# Nanobody design against an archaeal DNA ligase D 3'-phosphoesterase domain-containing protein

The target, an archaeal DNA ligase D 3'-phosphoesterase domain-containing protein (possibly a single domain of it): MPIFVVHSHFARNHHYDLRLEFNGALKSWAVPKEPPLNHGVKRLAIQVPNHPLSYAKFQGKIKEGYGKGIVKIWDKGTFKTISKSKNKIEVNFKGRKLKGRYALVLFRKPKQWLFFKEKI

The starting nanobody, numbered sequentially along the chain: DVQLQESGGGLVQAGGSLRLSCAASGSISDIEEMGWWRQAPGKEREFVARIKNGTTAGLADSVKGRFTISIDSAENTLALQMNRLKPEDTAVYYCFAFSNTLYWGQGTQVTVSS

A model of the two together, with the target as the first chain:
Amino acid sequence: MPIFVVHSHFARNHHYDLRLEFNGALKSWAVPKEPPLNHGVKRLAIQVPNHPLSYAKFQGKIKEGYGKGIVKIWDKGTFKTISKSKNKIEVNFKGRKLKGRYALVLFRKPKQWLFFKEKI
Amino acid sequence: DVQLQESGGGLVQAGGSLRLSCAASGSISDIEEMGWWRQAPGKEREFVARIKNGTTAGLADSVKGRFTISIDSAENTLALQMNRLKPEDTAVYYCFAFSNTLYWGQGTQVTVSS
């Protein structure tokens, strides 16, 4: 089962990093606001570079660079891919906070996505 | 902390072979995973291979059957054997290690000419 993690990142600006396992790496998005727990809320998710799979376990201090700050695990678990295309990813999360069907939809190329819980 | 030093890069003709090495030093007893990523000109850094507990834990589809990852635990040296190289394998190859956090090497250039 592929894994996911949501890091809460206390950097210059507090944000969340949503990371999903695809093809041996963590496909990743920066989400400026808390991920939605209910339908009817859409969050901006800005795609960022992929990360090594083992980074899903990381918690602690980033000492230097752009992402300097404290990283905590906000949620983790597994997911099932419902559908995936270059413009849309639908998954069923099995996390402690993120549960059920969610979508990531590319709304402005090349890296601006909307992240939201579906009604199902 | 962990320090990583890559070596073995260079220029090779298509169809040829290279062996990359990554020497690990410092707080190496807690390393859980090591591996290789690469970055071709104009592209994002991409996964190549990873090893965990002395055993291959993953290979990118583009390198399966051609690349082999291994570790010499006696010398704390990670290796990437690259066979049947193609021009599209041209990239800077980075070693990584994960323990309590992620560590990267400086990279070594591999250039495959036709």

All structures and outcomes described here were predicted by computer, not measured in an assay.

## 1. F98R + N100Q + T101M

All three mutations fell in the binder's CDR3. Phe98 had rested against target Ser54, Tyr55, Lys57 and Phe58, Asn100 had grazed Phe58 and Gln59, and Thr101 had leaned on Phe58. The combination was predicted to destabilize the complex severely, and no reliable binding mode emerged. An arginine near target Lys57 may have been repelled, but no single mutation could be blamed.

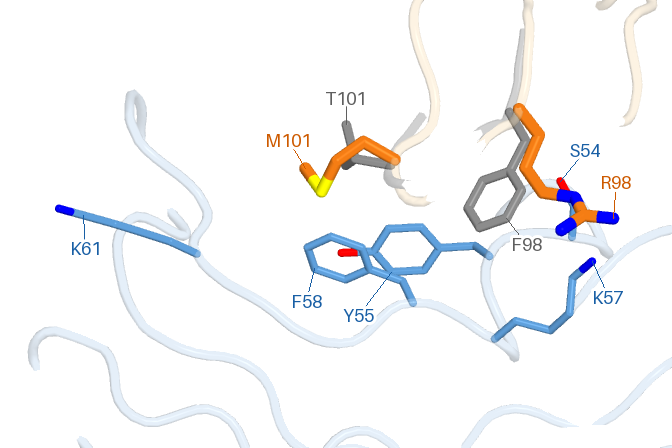
F98R and T101M laid onto the earlier pose near target Ser54, Tyr55, Lys57 and Phe58, with old side chains gray, new ones orange and target residues blue. In every panel, a dashed line is a polar contact in that particular model; the text counts only contacts that most of the models share.

## 2. F98Y

This variant added only a hydroxyl to binder Phe98, the ring lying against target Ser54, Tyr55, Lys57 and Phe58. It was computed to be highly unfavorable, leaving the nanobody's placement uncertain. The site may have lacked room for the hydroxyl, or a partner to repay its loss of water.

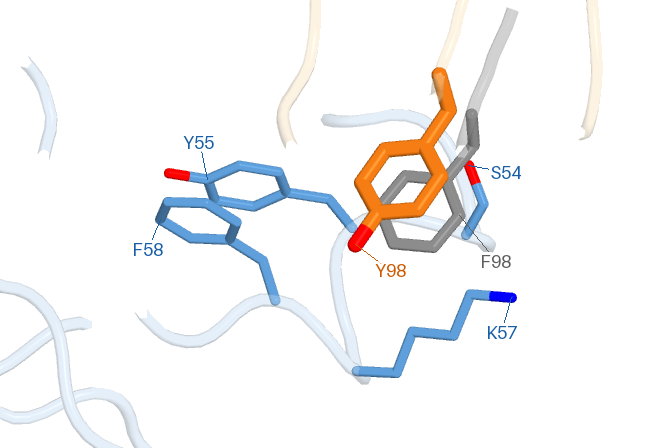
F98Y with target Ser54, Tyr55, Lys57 and Phe58.

## 3. N100G

Binder Asn100, in CDR3, had made only glancing contact with target Phe58 and Gln59. Replacing it with glycine was expected to enhance affinity, and N100G was carried forward. Gly100 merely brushed Phe58, so new contacts did not explain the gain. Glycine can adopt backbone angles that strain other residues, which may have eased the loop's fit.

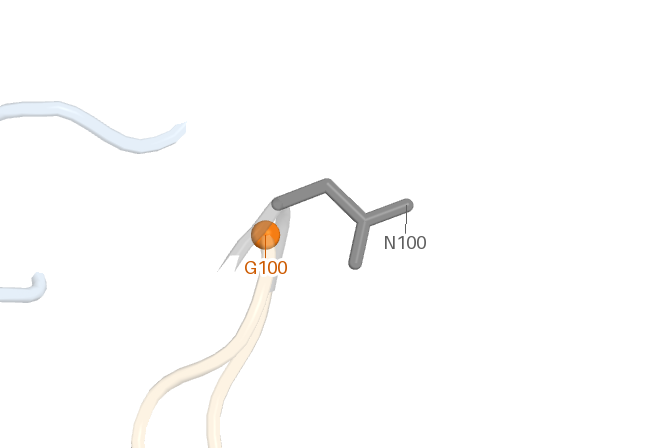
N100G, with no target residue close enough to be drawn.

## 4. G58K

Binder Gly58, in CDR2, had no persistent contact with the target. Lysine there was predicted to reduce affinity sharply relative to the best design so far, and the complex could not be modelled with confidence. Lost contacts offered no explanation, though a long, charged side chain might have crowded the interface or altered the local backbone.

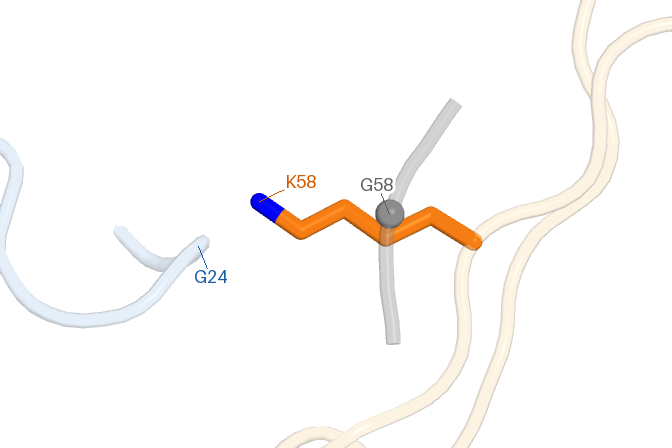
G58K with target Gly24.

## 5. R50E

This mutation reversed the charge of binder Arg50, a CDR2 residue that only skimmed target Leu53. The change was computed to be strongly unfavorable, with no dependable pose. So light a contact hardly accounted for that. The arginine may instead have helped organize the binder's own surface, where Glu33 already supplied negative charge.

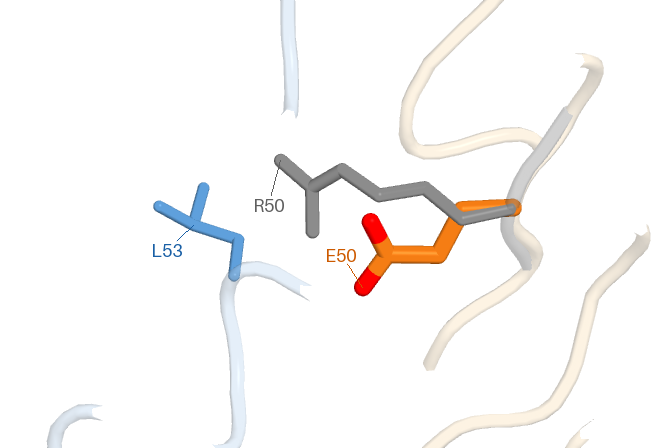
R50E laid onto the earlier pose, with target Leu53.

## 6. T101E

Binder Thr101 had sat against the ring of target Phe58. Glutamate in its place was predicted to destabilize the complex greatly, and no convincing arrangement was found. A carboxylate is costly to strip of water and probably made a poor neighbor for an aromatic face.

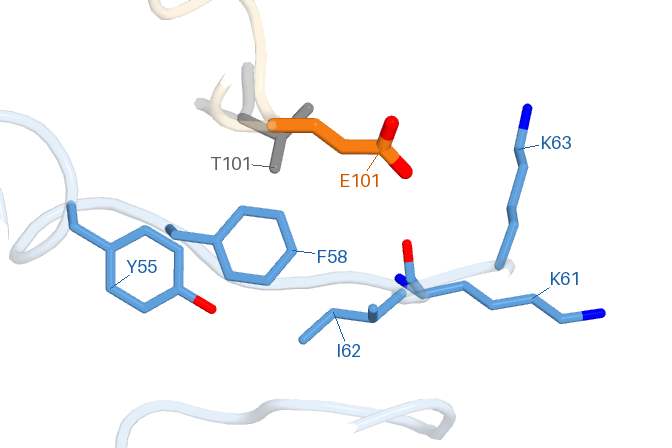
T101E with target Tyr55, Phe58, Lys61 and Lys63.

## 7. K52F + F96Y + L102T

In the binder's CDR2, Lys52 had been close to the like charge of target Lys57. In CDR3, Phe96 had contacted target Pro52, and Leu102 both Pro52 and Tyr55. Together the mutations were expected to reduce affinity markedly, and the binding mode became unclear. Any relief of repulsion may have been outweighed by the hydroxyls introduced around the nonpolar proline, although the effects were not separated.

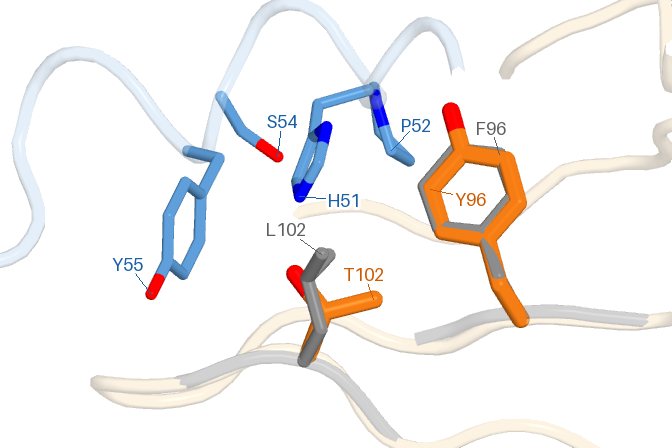
L102T and F96Y laid onto the earlier pose, with target His51, Pro52, Ser54 and Tyr55.

## 8. F98T + G100N + L102V

This variant shortened binder Phe98, which covered target Ser54, Tyr55, Lys57 and Phe58, and Leu102, which met Pro52 and Tyr55. It also returned Gly100, at the fringe of target Phe58, to asparagine. The set was computed to be very unfavorable and gave no trustworthy pose. It undid the earlier gain at position 100, and the two β-branched residues may also have constrained the loop or reached the target less well.

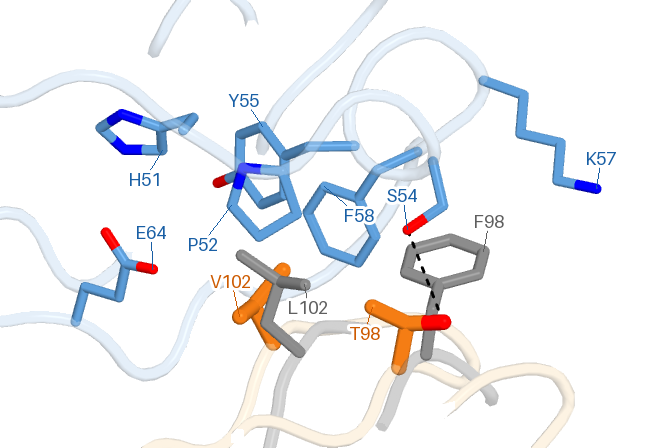
F98T and L102V with target Pro52, Ser54, Tyr55, Lys57 and Phe58.

## 9. F98W

Tryptophan enlarged the ring that binder Phe98 presented to target Ser54, Tyr55, Lys57 and Phe58. A large destabilization of the complex was predicted, with the nanobody no longer reliably placed. Taken with the tyrosine result, this suggested that the position had no space for a ring bigger than phenylalanine's.

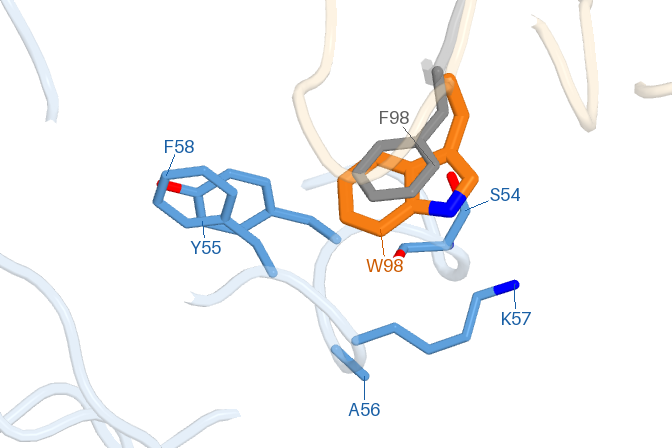
F98W laid onto the earlier pose, with target Ser54, Tyr55, Lys57 and Phe58.

## 10. E33S

Binder Glu33, in CDR1, had lain against target Ser54. Shortening it to serine was expected to reduce affinity substantially, and no well-defined complex resulted. Serine is polar too, but it probably lacked the reach and charge needed to engage this part of the target's helix.

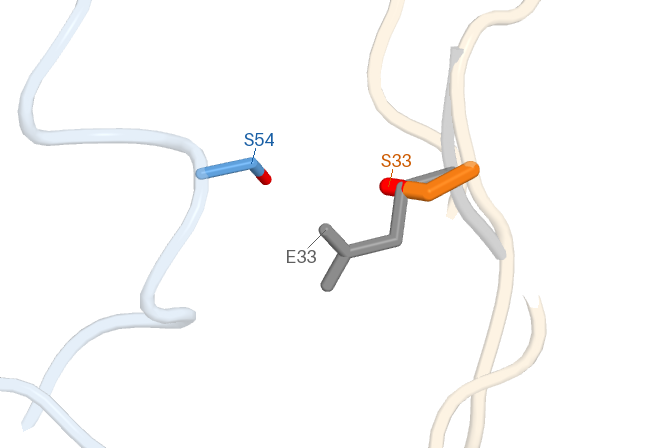
E33S laid onto the earlier pose, with target Ser54.

## 11. F98G

This mutation removed the side chain of binder Phe98, which had spanned target Ser54, Tyr55, Lys57 and Phe58. It was predicted to stabilize the complex, and F98G joined N100G in the best design so far.

Gly98 only grazed Ser54, but the surrounding interface shifted. Binder Glu33 gained hydrogen bonds to the side chain and backbone of target Ser54, and framework Phe47 reached target Asn23. Binder Lys52 was no longer close to target Lys57, while Thr101 loosened its contact with target Phe58. Despite its broad contact, the phenylalanine had perhaps kept the helix from settling against better partners.

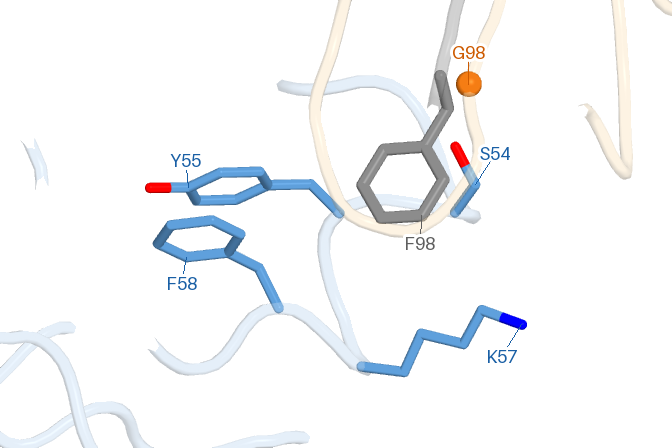
F98G with target Ser54, Tyr55, Lys57 and Phe58.

## 12. E33R

Binder Glu33, now hydrogen-bonded to both the side chain and backbone of target Ser54, became arginine. The swap was computed to be deeply unfavorable, and the pose was left unresolved. Arginine's side chain donates hydrogen bonds where a carboxylate accepts them. Along with E33S, this pointed to a need for an acceptor of about glutamate's length.

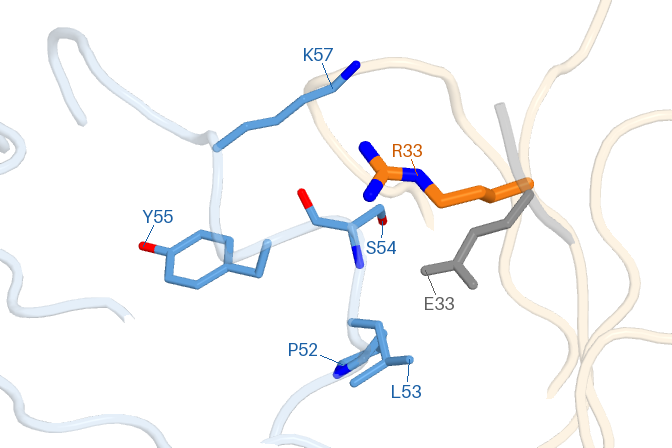
E33R laid onto the earlier pose, with target Leu53, Ser54 and Lys57.

## 13. F96S + G98R + G100L

Binder Phe96 had rested on target Pro52, Gly98 had brushed Ser54, and Gly100 by this stage formed a backbone-to-backbone hydrogen bond with Ser54. Mutating all three was expected to reduce affinity drastically, with no credible binding mode. The variant took a ring away from the proline and put bulk at both glycines, any of which could have been responsible.

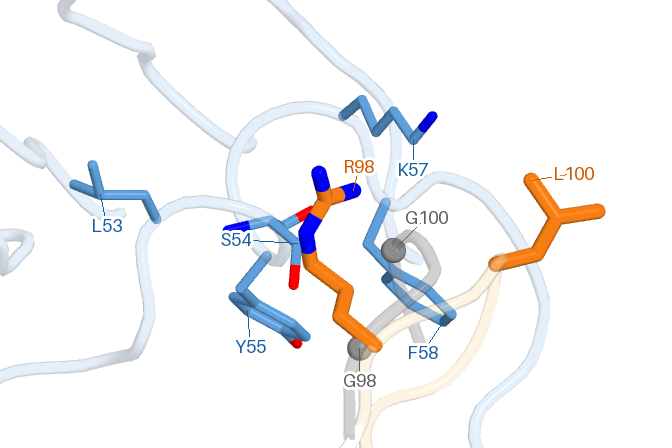
G100L and G98R laid onto the earlier pose, with target Ser54, Tyr55, Lys57 and Phe58.

## 14. S99R

Binder Ser99, between the two CDR3 glycines, had been in faint contact with target Ser54 and Lys57. Arginine was computed to be roughly neutral and was not kept. It made the same faint contacts, suggesting that the side chain pointed largely toward solvent. Elsewhere, a salt bridge between binder Glu44 and target Lys111 disappeared at no evident net cost.

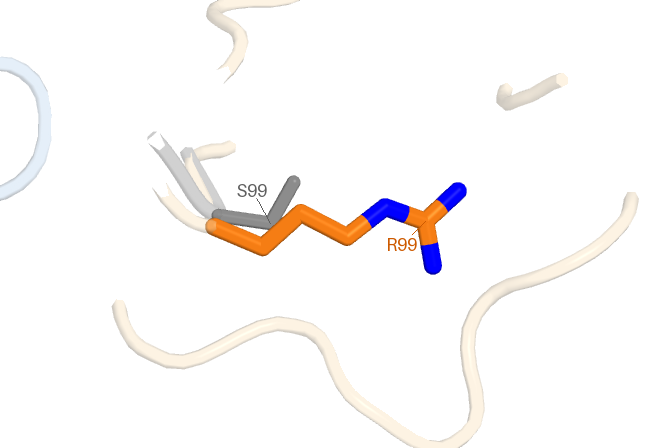
S99R, with no target residue near enough to be shown.

## 15. E32N + S99E + G100M

Binder Glu32, in CDR1, had lain along target Lys57 and formed a salt bridge with it. Ser99 had skimmed target Ser54 and Lys57, and Gly100 had bonded to the backbone of Ser54. This variant was predicted to destabilize the complex profoundly, and its geometry could not be established. Asparagine could not keep the salt bridge, and methionine may have disturbed the loop's backbone, but neither was tested alone.

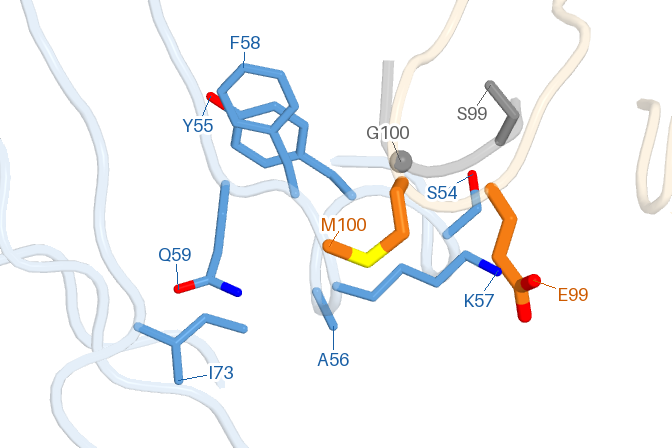
G100M and S99E laid onto the earlier pose, with target Ser54, Lys57, Phe58 and Gln59.

## 16. G98Y

Tyrosine put an aromatic ring back at binder position 98, where glycine had only light contact with target Ser54. The mutation was computed to be severely unfavorable, yielding no reliable pose. It echoed F98Y, and the ring probably obstructed the fit that glycine allowed.

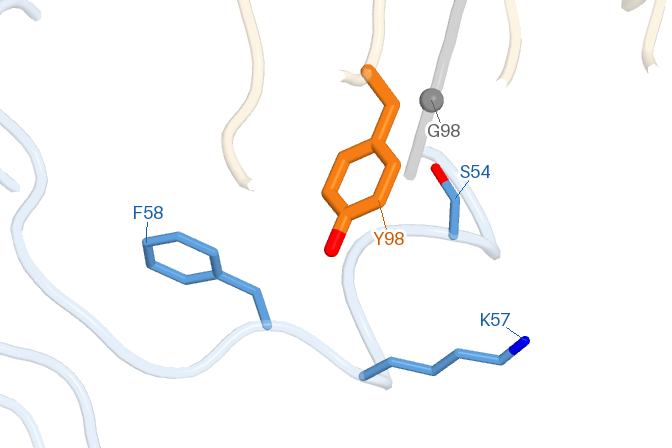
G98Y with target Ser54, Lys57 and Phe58.

## 17. D30S + M34I + T101Q

Binder Asp30 and Met34, in CDR1, had no lasting target contacts, and Thr101 now only grazed target Phe58. The three mutations were expected to enhance affinity, and all were carried forward.

Gln101 settled against Phe58, and binder Glu33 gained contact with target Leu53, including a hydrogen bond to its backbone. Ser30 and Ile34 stayed out of contact but may have repositioned CDR1. Glutamine offers glutamate's reach without its charge, which could explain the contrast with T101E, though the background differed and credit belonged to the whole set.

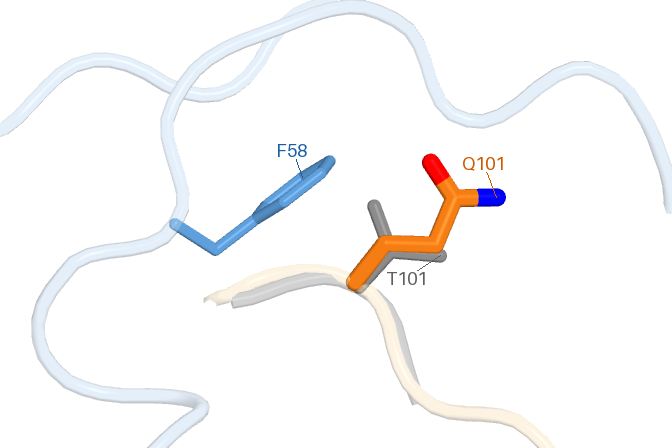
T101Q with target Phe58.

## 18. G54S + A57I + F96L

Binder Gly54 and Ala57, in CDR2, had made no consistent target contact, while Phe96 had lain on target Pro52. The variant was predicted to destabilize the complex considerably and was not kept.

Leu96 still met Pro52, and Ser54 and Ile57 of the binder remained out of contact. In the framework, Glu44 gained a salt bridge with target Lys27, and Arg45 gained hydrogen bonds with target Asn50. However, binder Glu32 lost its salt bridge and packing with target Lys57, and Glu33 lost its packing against Leu53. The nanobody seemed to have tilted toward its framework at the expense of more valuable CDR1 contacts, though which mutation drove this was unclear.

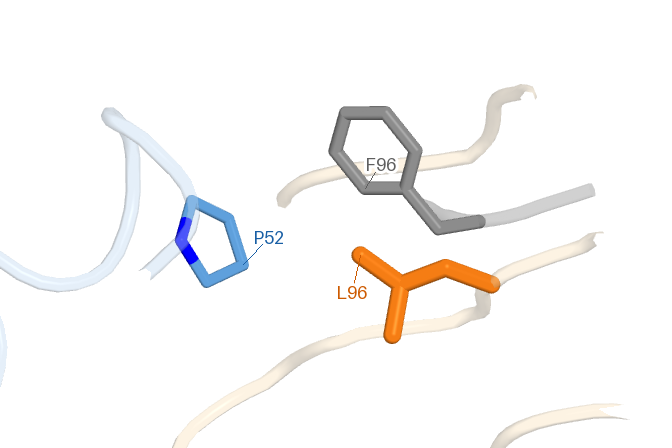
F96L with target Pro52.

## The best design and what the target wants

The best design overall came from variant 17 and carried D30S + M34I + F98G + N100G + T101Q. Its interface was modelled with confidence, and it was expected to have much higher affinity than the starting nanobody.

Final sequence: DVQLQESGGGLVQAGGSLRLSCAASGSISSIEEIGWWRQAPGKEREFVARIKNGTTAGLADSVKGRFTISIDSAENTLALQMNRLKPEDTAVYYCFAGSGQLYWGQGTQVTVSS

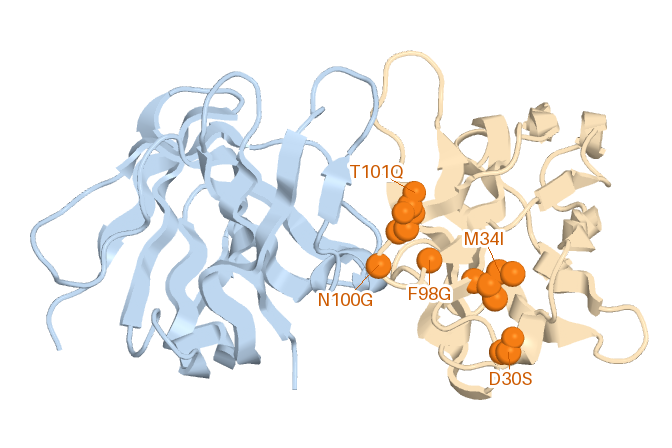
The final complex, with the target pale blue, the binder pale orange and side chains that differ from the start shown as orange spheres.

The predictions favored a nonpolar pocket around target Pro52, formed by binder Trp37, Phe96, Leu102 and Trp104. Trp37 also reached target Ala25, Asn50 and His51, and Leu102 reached Tyr55. Binder Phe47 covered target Asn23 and Gly24, while Glu44 lay against Pro49 and paired with Lys111, a salt bridge that appeared dispensable. Of these positions, only 96 and 102 were mutated, always in combinations and never with a computed benefit.

Along the target's helix, the predictions favored glutamate at binder position 33 to hydrogen-bond with Leu53 and Ser54, and an acidic residue at 32 to pair with Lys57. In CDR3 they favored glycine at 98 and 100, apparently letting the backbone approach target Ser54, and an uncharged side chain such as glutamine at 101 against Phe58. Position 99 tolerated arginine without gain.

The changes to avoid, by the same predictions, were bulk at binder position 98, a short or positive residue at 33, glutamate at 50 or 101, and lysine at 58. Against this target, making room for well-placed hydrogen bonds appeared to be worth more than keeping a large side chain with broad contact.